# Minibinder design against a Denitrovibrio AIG2-like protein

The target is a gamma-glutamylcyclotransferase AIG2-like domain-containing protein from Denitrovibrio sp.

Target sequence: MAKDYTVFTYGTLMKGFYGHDNFMLDAEFIGEATVNGDLRFFTIDYPVLIKKTKGGKPIKGELYKVDEKTLNKLRKYEGIGNPFTCYTERNVTAKTKDGDVIARSFVVIPRIEMAMLFTSRHISECCWRKFKSKKMRLPIPQPLIISAAAGLLAAIVWEMHAYGIIHL

Starting binder: SNLSAKEEFKIMYDRAKEIQKDMYKDAKKVYKKLKKDIEKKDKKDKKKKLKLLDQLLDYVNDLIDSIVNQALLMAFLILFN

Co-folded model of the target and the binder:
Amino acid sequence: MAKDYTVFTYGTLMKGFYGHDNFMLDAEFIGEATVNGDLRFFTIDYPVLIKKTKGGKPIKGELYKVDEKTLNKLRKYEGIGNPFTCYTERNVTAKTKDGDVIARSFVVIPRIEMAMLFTSRHISECCWRKFKSKKMRLPIPQPLIISAAAGLLAAIVWEMHAYGIIHL
Amino acid sequence: SNLSAKEEFKIMYDRAKEIQKDMYKDAKKVYKKLKKDIEKKDKKDKKKKLKLLDQLLDYVNDLIDSIVNQALLMAFLILFN
């Protein structure tokens, strides 16, 4: 018997974003929902969600029913198992017009949540769709961002070495 | 190194934030020059051009943020992973 999973999406897997067309076309849309959390971004290309039980805000997203094949494709897309991903798969409580449901979602790894507070910005709209609707539709050259970030880090480390703060 | 990972990250973070501030300042200088040129020379579509310029500054600041934030996440993962 094939098993179905309920997935809460809040970013690029939502309808109208690039991940949706690539991975969610066979998924059954269940409805809109909110999850208590902290919606942030460290790069403008995609958001991250810090799961909260207390003190979060209602983060708008979409619920989908997917089969296991689709869920495995989503895991690969989100980098599950990659040591450099910022995401882990967790259960979340999604609030719908018809009551609460438990859904799976790809949220910030708990041990890096503190780092995210310092390396990301809060999305006050609590909704990726609304936040992105206010932005220019110019492409974000993510490979160039990563290269520039590596260069910036190397320059900082070199300065620390040159000033005797660290030894390479 | 004689520093803890936490101490190293704080130094990197503080320096990255200084650089970020300088990048914003430079972007703002270019923005102000272009805004002045539009206000001086362009009579037609002035409001539309100024709105596009505001959006462009926001985009450039988003790129700056992406670079700095990505670098700091890299630093964190290297030091604490």
């Amino acid at each position: 018997m094939a098993k179905d999973y309920t997935v809460f999406t809040y970013g690029t897997l939502m309808k109208g974003f690039y991940g949706h067309d690539n991975f969610m076309l066979d998924a059954e849309f269940i409805g809109e929902a909110t999850v208590n959390g902290d919606l942030r971004f460290f790069t403008i290309d995609y958001p991250v969600l810090i799961k909260k039980t207390k003190g979060g805000k209602p983060i708008k997203g979409e619920l989908y029913k997917v089969d296991e094949k689709t869920l495995n494709k989503l895991r690969k897309y989100e980098g599950i198992g990659n040591p450099f991903t910022c995401y882990t798969e967790r259960n979340v409580t999604a609030k719908t017009k018809d009551g609460d449901v438990i859904a799976r979602s790809f949220v910030v790894i708990p041990r890096i949540e503190m780092a995210m507070l310092f390396t990301s910005r809060h999305i006050s709209e609590c909704c990726w769709r609304k936040f992105k609707s206010k932005k220019m539709r110019l492409p974000i050259p993510q490979p160039l961002i990563i290269s520039a970030a590596a260069g910036l880090l190397a320059a900082i480390v070199w300065e620390m070495h040159a000033y005797g703060i660290i030894h390479l | 190194s004689n520093l803890s990972a936490k101490e190293e990250f704080k130094i990197m973070y503080d320096r990255a934030k200084e650089i970020q501030k300088d990048m914003y300042k430079d972007a703002k200088k270019v923005y102000k020059k272009l805004k002045k040129d539009i206000e001086k020379k362009d009579k037609k579509d002035k409001k539309k051009k100024l709105k596009l310029l505001d959006q462009l500054l926001d985009y450039v600041n988003d790129l700056i943020d992406s670079i700095v934030n990505q670098a700091l996440l890299m630093a964190f993962l290297i030091l604490f992973n």

All structures and outcomes here come from computational prediction, not measurement, and real binding may differ.

## 1. Leu3→Tyr and Met12→Gln

In the starting binder, our first reference, loop residue Leu3 grazes target Ile165, while Met12 in the first helix rests on target Ile156 and Met160. The mutant underperforms badly in silico and has no reliable bound pose. Polar glutamine probably suits that greasy patch poorly, though the tyrosine may contribute.

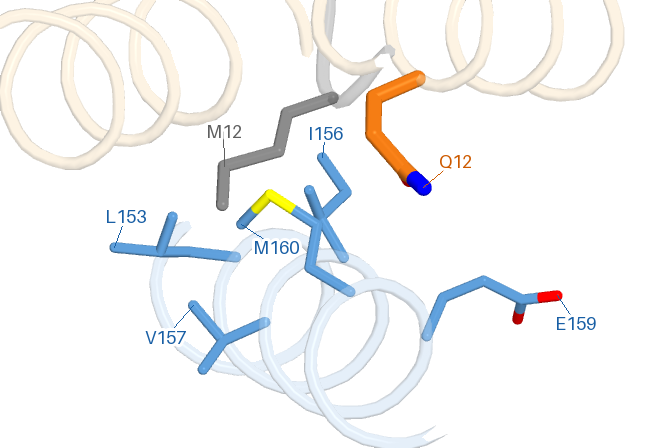
Met12→Gln near target Ile156 and Met160, with the old side chain gray, the new one orange and target residues blue. Throughout, dashed lines are the polar contacts of just the one model drawn; the text counts only contacts that most of the models share.

## 2. Asp58→Val and Tyr59→Leu

On the binder's second helix, Asp58 forms a salt bridge with target Lys135. Tyr59 lies against target Leu138 and Ile140 and hydrogen-bonds to the Pro139 backbone. The pair is predicted to be very harmful. No convincing complex forms, perhaps because neither new side chain can supply those polar interactions.

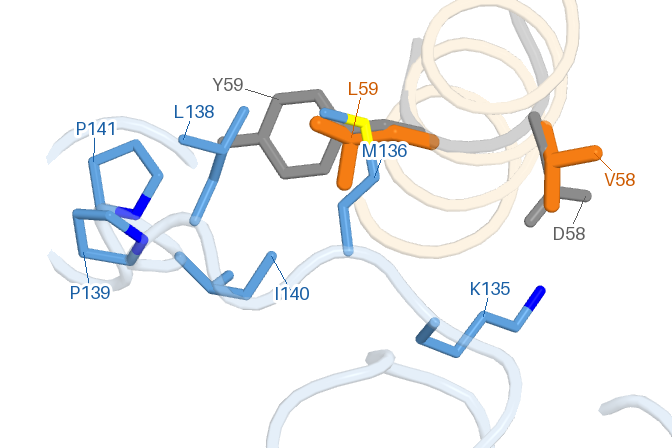
Asp58→Val and Tyr59→Leu, overlaid on the reference pose, near target Lys135, Leu138, Pro139 and Ile140.

## 3. Asp62→Met and Ile78→Trp

Further along that helix, Asp62 touches target Ile44 and pairs with Lys135, and Ile78 brushes target Leu153. Predicted binding is much weaker. Met62 touches both former partners, and Trp78 reaches target Val157. The lost salt bridge is a plausible cause, as is tryptophan's bulk.

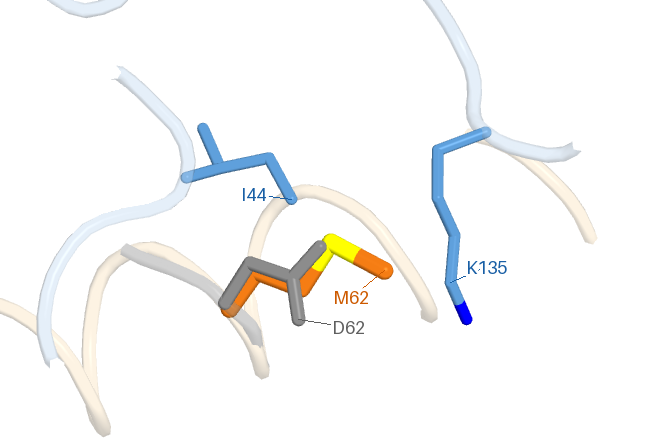
Asp62→Met beside target Ile44 and Lys135.

## 4. Glu8→Lys and Ala75→Glu

Binder Glu8, in the first helix, leans on target Ile166, and Ala75, in the second, on target Leu153. In silico, this mutant falls far below the reference. Its placement is uncertain. Pressing a charge against leucine is likely costly, although the charge reversal at position 8 could also matter.

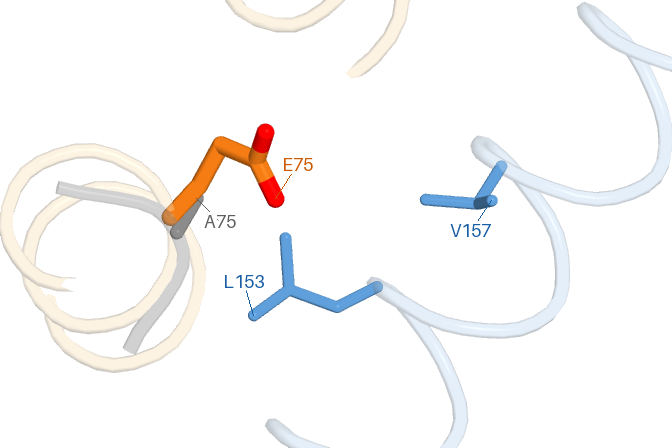
Ala75→Glu near target Leu153 and Val157.

## 5. Tyr13→Leu and Asp65→Leu

Tyr13 in the binder's first helix skims target Phe118, and Asp65 in the second makes a salt bridge with target Arg121. These changes are predicted to be harmless but are not kept. The leucines settle against the same partners, suggesting that nonpolar contact can replace this salt bridge.

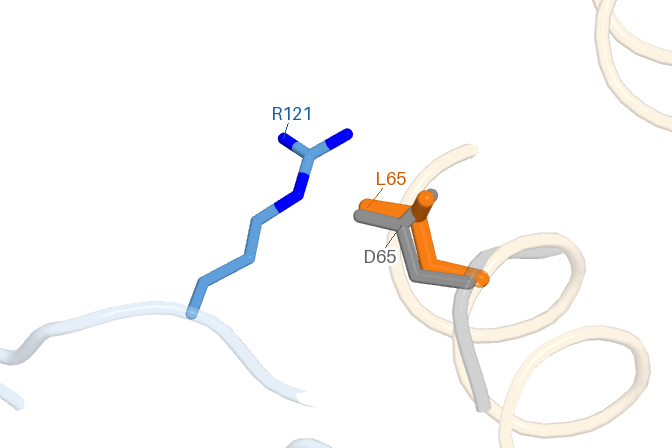
Asp65→Leu beside target Arg121.

## 6. Ile19→Val and Leu63→Phe

Binder Ile19 sits against Leu152 and Ile156 of a target helix, while Leu63 lightly touches target Ile140, Pro141 and Ile145. The mutant is predicted to bind far more weakly, with no dependable pose. Both positions stay hydrophobic, so shape may be responsible: valine could leave a gap, or phenylalanine could crowd its neighbors.

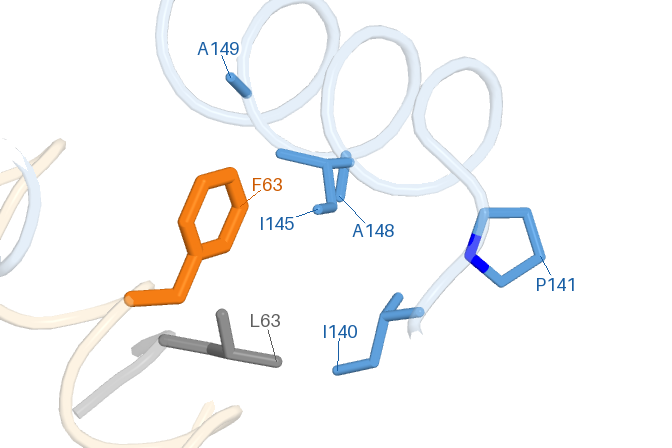
Leu63→Phe near target Ile140, Pro141 and Ile145.

## 7. Tyr13→Glu and Arg15→Leu

Binder Tyr13 has only slight contact with target Phe118, whereas Arg15 lies along target Ile156 and pairs with Glu159. The predicted harm is large. Glu13 still grazes Phe118 and Leu15 retains Ile156, but the salt bridge disappears and binder Ile19 leaves Ile156. Those losses, or a charge beside the aromatic ring, may explain the drop.

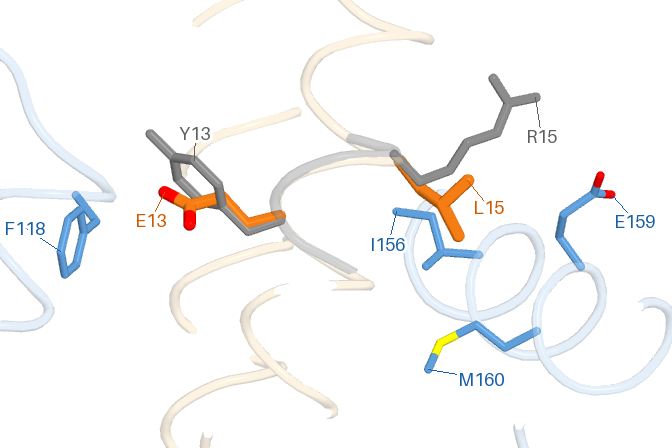
Tyr13→Glu and Arg15→Leu with target Phe118, Ile156 and Glu159.

## 8. Ala71→Phe and Phe76→Leu

In the binder's second helix, Ala71 nestles against target Ala149 and Leu152, and Phe76 covers target Ala115. The result underperforms severely in silico and cannot be placed with confidence. A ring may not fit where alanine sat, and leucine may cover Ala115 less well.

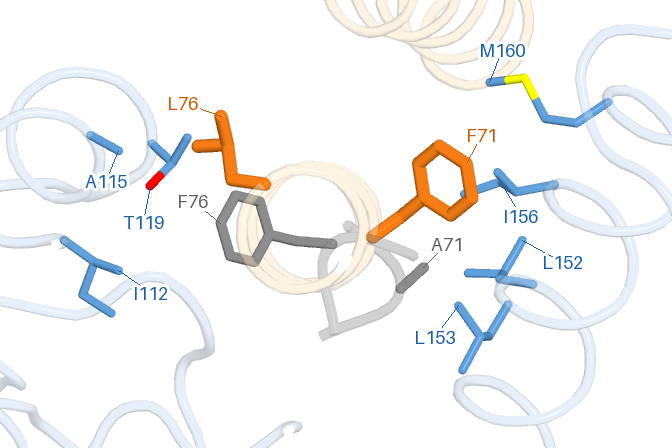
Ala71→Phe and Phe76→Leu near target Ala115, Leu152 and Leu153.

## 9. Phe76→Lys and Asn81→Gln

Binder Phe76 rests on target Ala115, and terminal Asn81 just reaches target Arg111. Much weaker binding is predicted, again without a trustworthy pose. Both mutants that replace Phe76 fare poorly, hinting that its ring matters, but neither changes it alone.

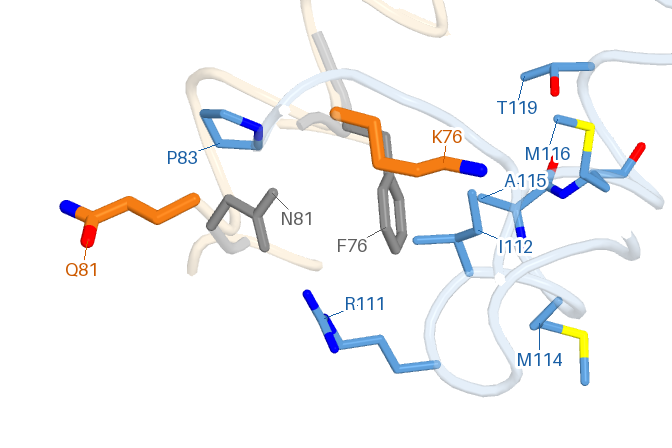
Phe76→Lys and Asn81→Gln, overlaid on the reference pose, near target Arg111 and Ala115.

## 10. Lys43→Gly and Leu77→Tyr

Lys43, in the loop between the binder's helices, has no lasting target contact, and Leu77 only brushes target Ile112. The mutant far outperforms the reference in silico and replaces it, carrying both changes forward.

Tyr77 packs against target Phe84 and Ile112 and hydrogen-bonds to the Thr85 backbone. Binder Tyr59 also shifts its hydrogen bond from target Pro139 to Leu138. Gly43 stays off the interface but might ease the turn between helices. The gain cannot be assigned to either change alone.

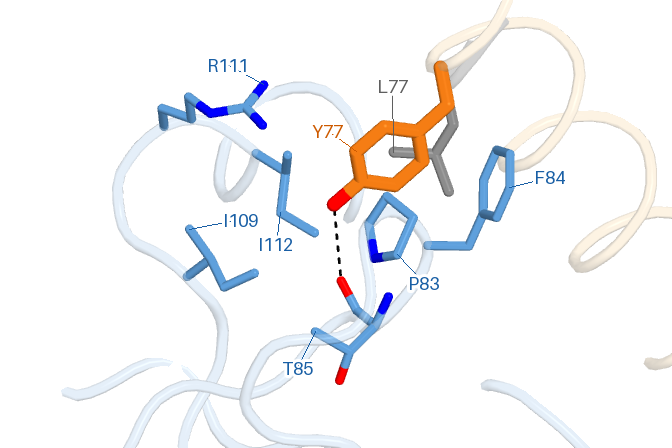
Leu77→Tyr with target Phe84, Thr85 and Ile112.

## 11. Glu8→Leu and Lys33→Asp

In the binder's first helix, Glu8 contacts target Ile166, and Lys33 has no steady partner on the target. The pair is predicted to be helpful, and this mutant becomes the reference.

Leu8 lightly touches target Met160, Ile165 and Ile166, while Asp33 stays clear. Binder Ile11 gains target Ile165, and Gln55 hydrogen-bonds to the target's Lys134 backbone. Removing a charge from a nonpolar patch may help, though the contacts do not settle the cause.

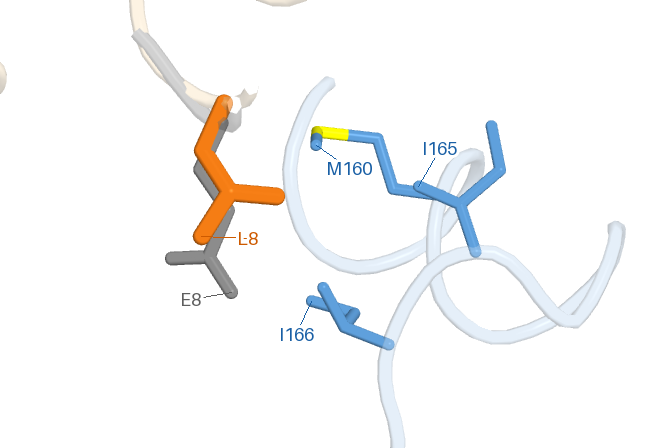
Glu8→Leu near target Met160, Ile165 and Ile166.

## 12. Gln55→Glu and Asp65→Ile

Binder Gln55 touches target Met136 besides bonding to Lys134, and Asp65 meets target Phe41 and Arg121. Predicted binding is essentially unchanged, so the reference stays. Glu55 loses the hydrogen bond and Ile65 the salt bridge, but both keep their packing, which apparently suffices.

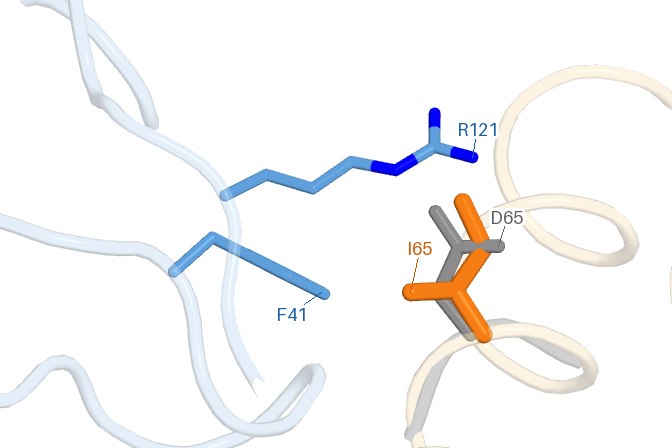
Asp65→Ile beside target Phe41 and Arg121.

## 13. Leu8→Phe and Gln55→Pro

Binder Leu8 skims target Met160, Ile165 and Ile166, while Gln55 engages target Lys134 and Met136. The mutant draws level with the reference in silico and is set aside. Phe8 sits more firmly on Met160 and Ile166, and Pro55 only grazes Met136. Both positions may be tolerant, or a gain may offset a loss.

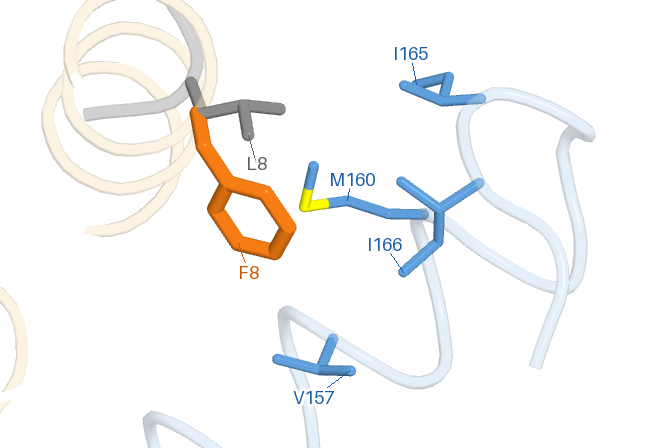
Leu8→Phe near target Met160, Ile165 and Ile166.

## 14. Leu72→Ser and Tyr77→Trp

Binder Leu72 lies on target Thr119, and Tyr77 contacts target Phe84, Thr85 and Ile112. The changes are predicted to be harmless, with no gain worth keeping. Ser72 still touches Thr119. Trp77 retains Phe84 and Ile112 and adds target Arg111, possibly compensating for the lost hydrogen bond to Thr85.

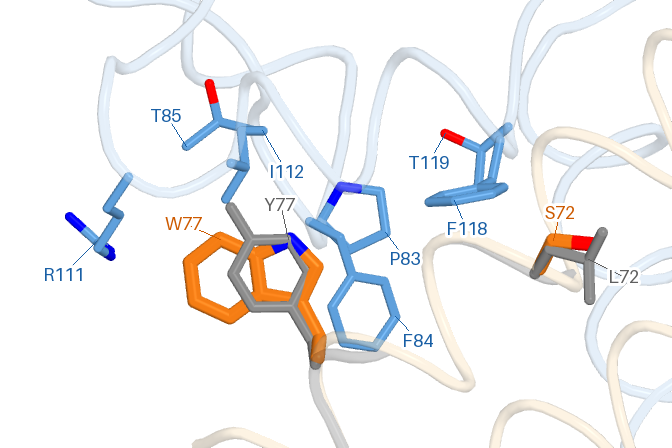
Leu72→Ser and Tyr77→Trp with target Phe84, Arg111, Ile112 and Thr119.

## 15. Leu3→Val and Tyr77→Leu

Binder Leu3 grazes target Ile165, and Tyr77, anchored at target Phe84, Thr85 and Ile112, returns to its starting identity. Predicted binding barely moves, and the reference stands. Val3 behaves like leucine, while Leu77 has no steady target contact. Tyrosine therefore seems dispensable in this background, and its contacts alone may not explain the gain in mutant 10.

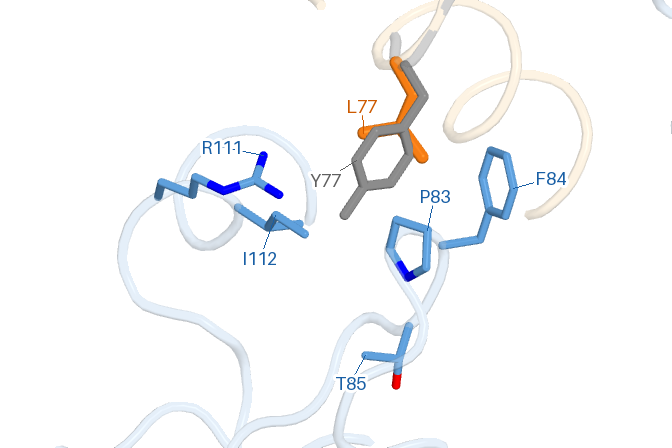
Tyr77→Leu near target Phe84, Thr85 and Ile112.

## 16. Tyr13→Val and Asp62→Glu

Binder Tyr13 now rests on target Phe118. Asp62 touches target Phe41 and Ile44 and pairs with both Arg121 and Lys135. This combination is neutral in silico and is not adopted. Val13 keeps Phe118, while Glu62 gives up Arg121, reaches target Phe131 and preserves the Lys135 salt bridge. Together with mutant 3, this suggests that an acid suits position 62.

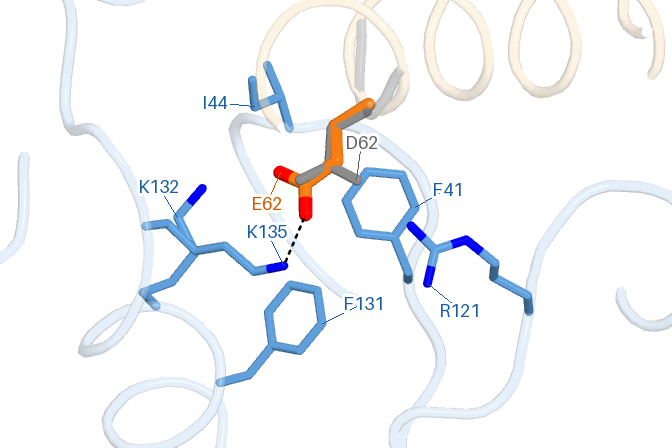
Asp62→Glu among target Phe41, Ile44, Arg121, Phe131 and Lys135.

## 17. Ile67→Glu and Tyr77→Asn

Binder Ile67 sits on target Ala148, and Tyr77 on target Phe84 and Ile112. The mutant is predicted to bind much more weakly. Glu67 stays against Ala148, Asn77 scarcely reaches Phe84, and binder Leu63 and Ser66 lose target Ile145. Since mutant 15 tolerates losing the tyrosine, a charge against the nonpolar helix is the likelier cause, though asparagine may contribute.

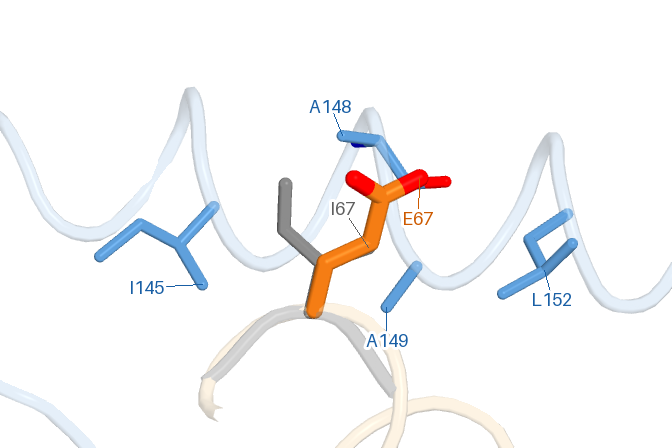
Ile67→Glu near target Ile145, Ala148, Ala149 and Leu152.

## 18. Ser66→Thr and Met74→Ile

Binder Ser66 touches target Thr43 and Ile145 and hydrogen-bonds to the Ile44 backbone, while Met74 lies on target Ile146 and Ala149. The mutant matches the reference in silico without displacing it. Thr66 keeps serine's interactions, and Ile74 shifts to target Leu153. Conserving the hydroxyl and the hydrophobic side chain probably explains the tolerance.

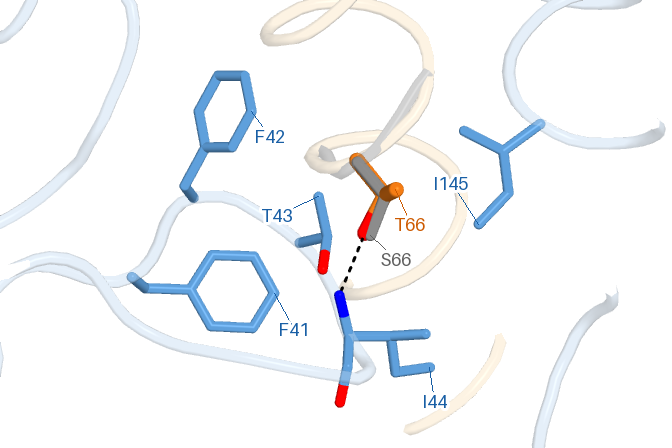
Ser66→Thr with target Thr43, Ile44 and Ile145.

## What the predictions favor

The best design is mutant 11, which carries Glu8→Leu, Lys33→Asp, Lys43→Gly and Leu77→Tyr. It far outperforms the starting binder in silico, with a confidently modelled interface.

Final binder: SNLSAKELFKIMYDRAKEIQKDMYKDAKKVYKDLKKDIEKKDGKDKKKKLKLLDQLLDYVNDLIDSIVNQALLMAFYILFN

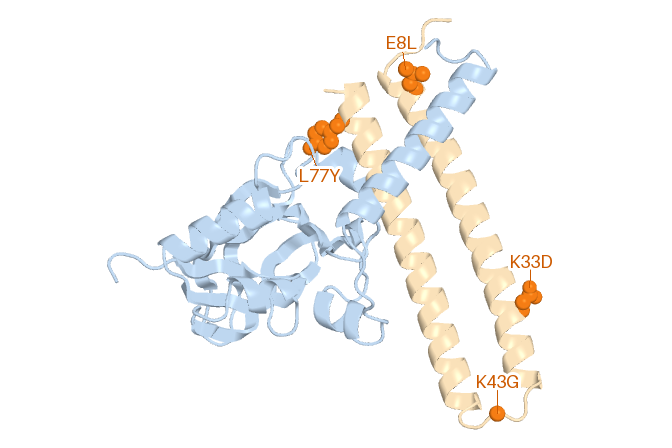
The final complex, with the target pale blue, the binder pale orange and side chains that differ from the start as orange spheres.

Every mutant combines changes, so preferences at single positions remain inferences. The predictions favor nonpolar coverage of the target's Ile145–Met160 helical face by binder Ile11, Met12, Ile19, Leu63, Ile67 and Met74, with small alanines at 71 and 75. They also favor binder Phe76 over target Ala115, and Tyr59 against target Met136 and Leu138.

The favored polar contacts are acids at binder positions 58 and 62 facing target Lys135, Arg15 facing target Glu159, and serine or threonine at 66 by the target's Ile44 backbone. Binder positions 8 and 13 accept several hydrophobic residues, 55 and 72 appear tolerant, and 65 needs no charge. Position 77 takes tyrosine, tryptophan or leucine.

The predictions argue against polar or charged replacements at binder positions 12, 67, 75 and 76, bulky rings at 63 and 71, and removing the salt bridges to target Lys135 and Glu159.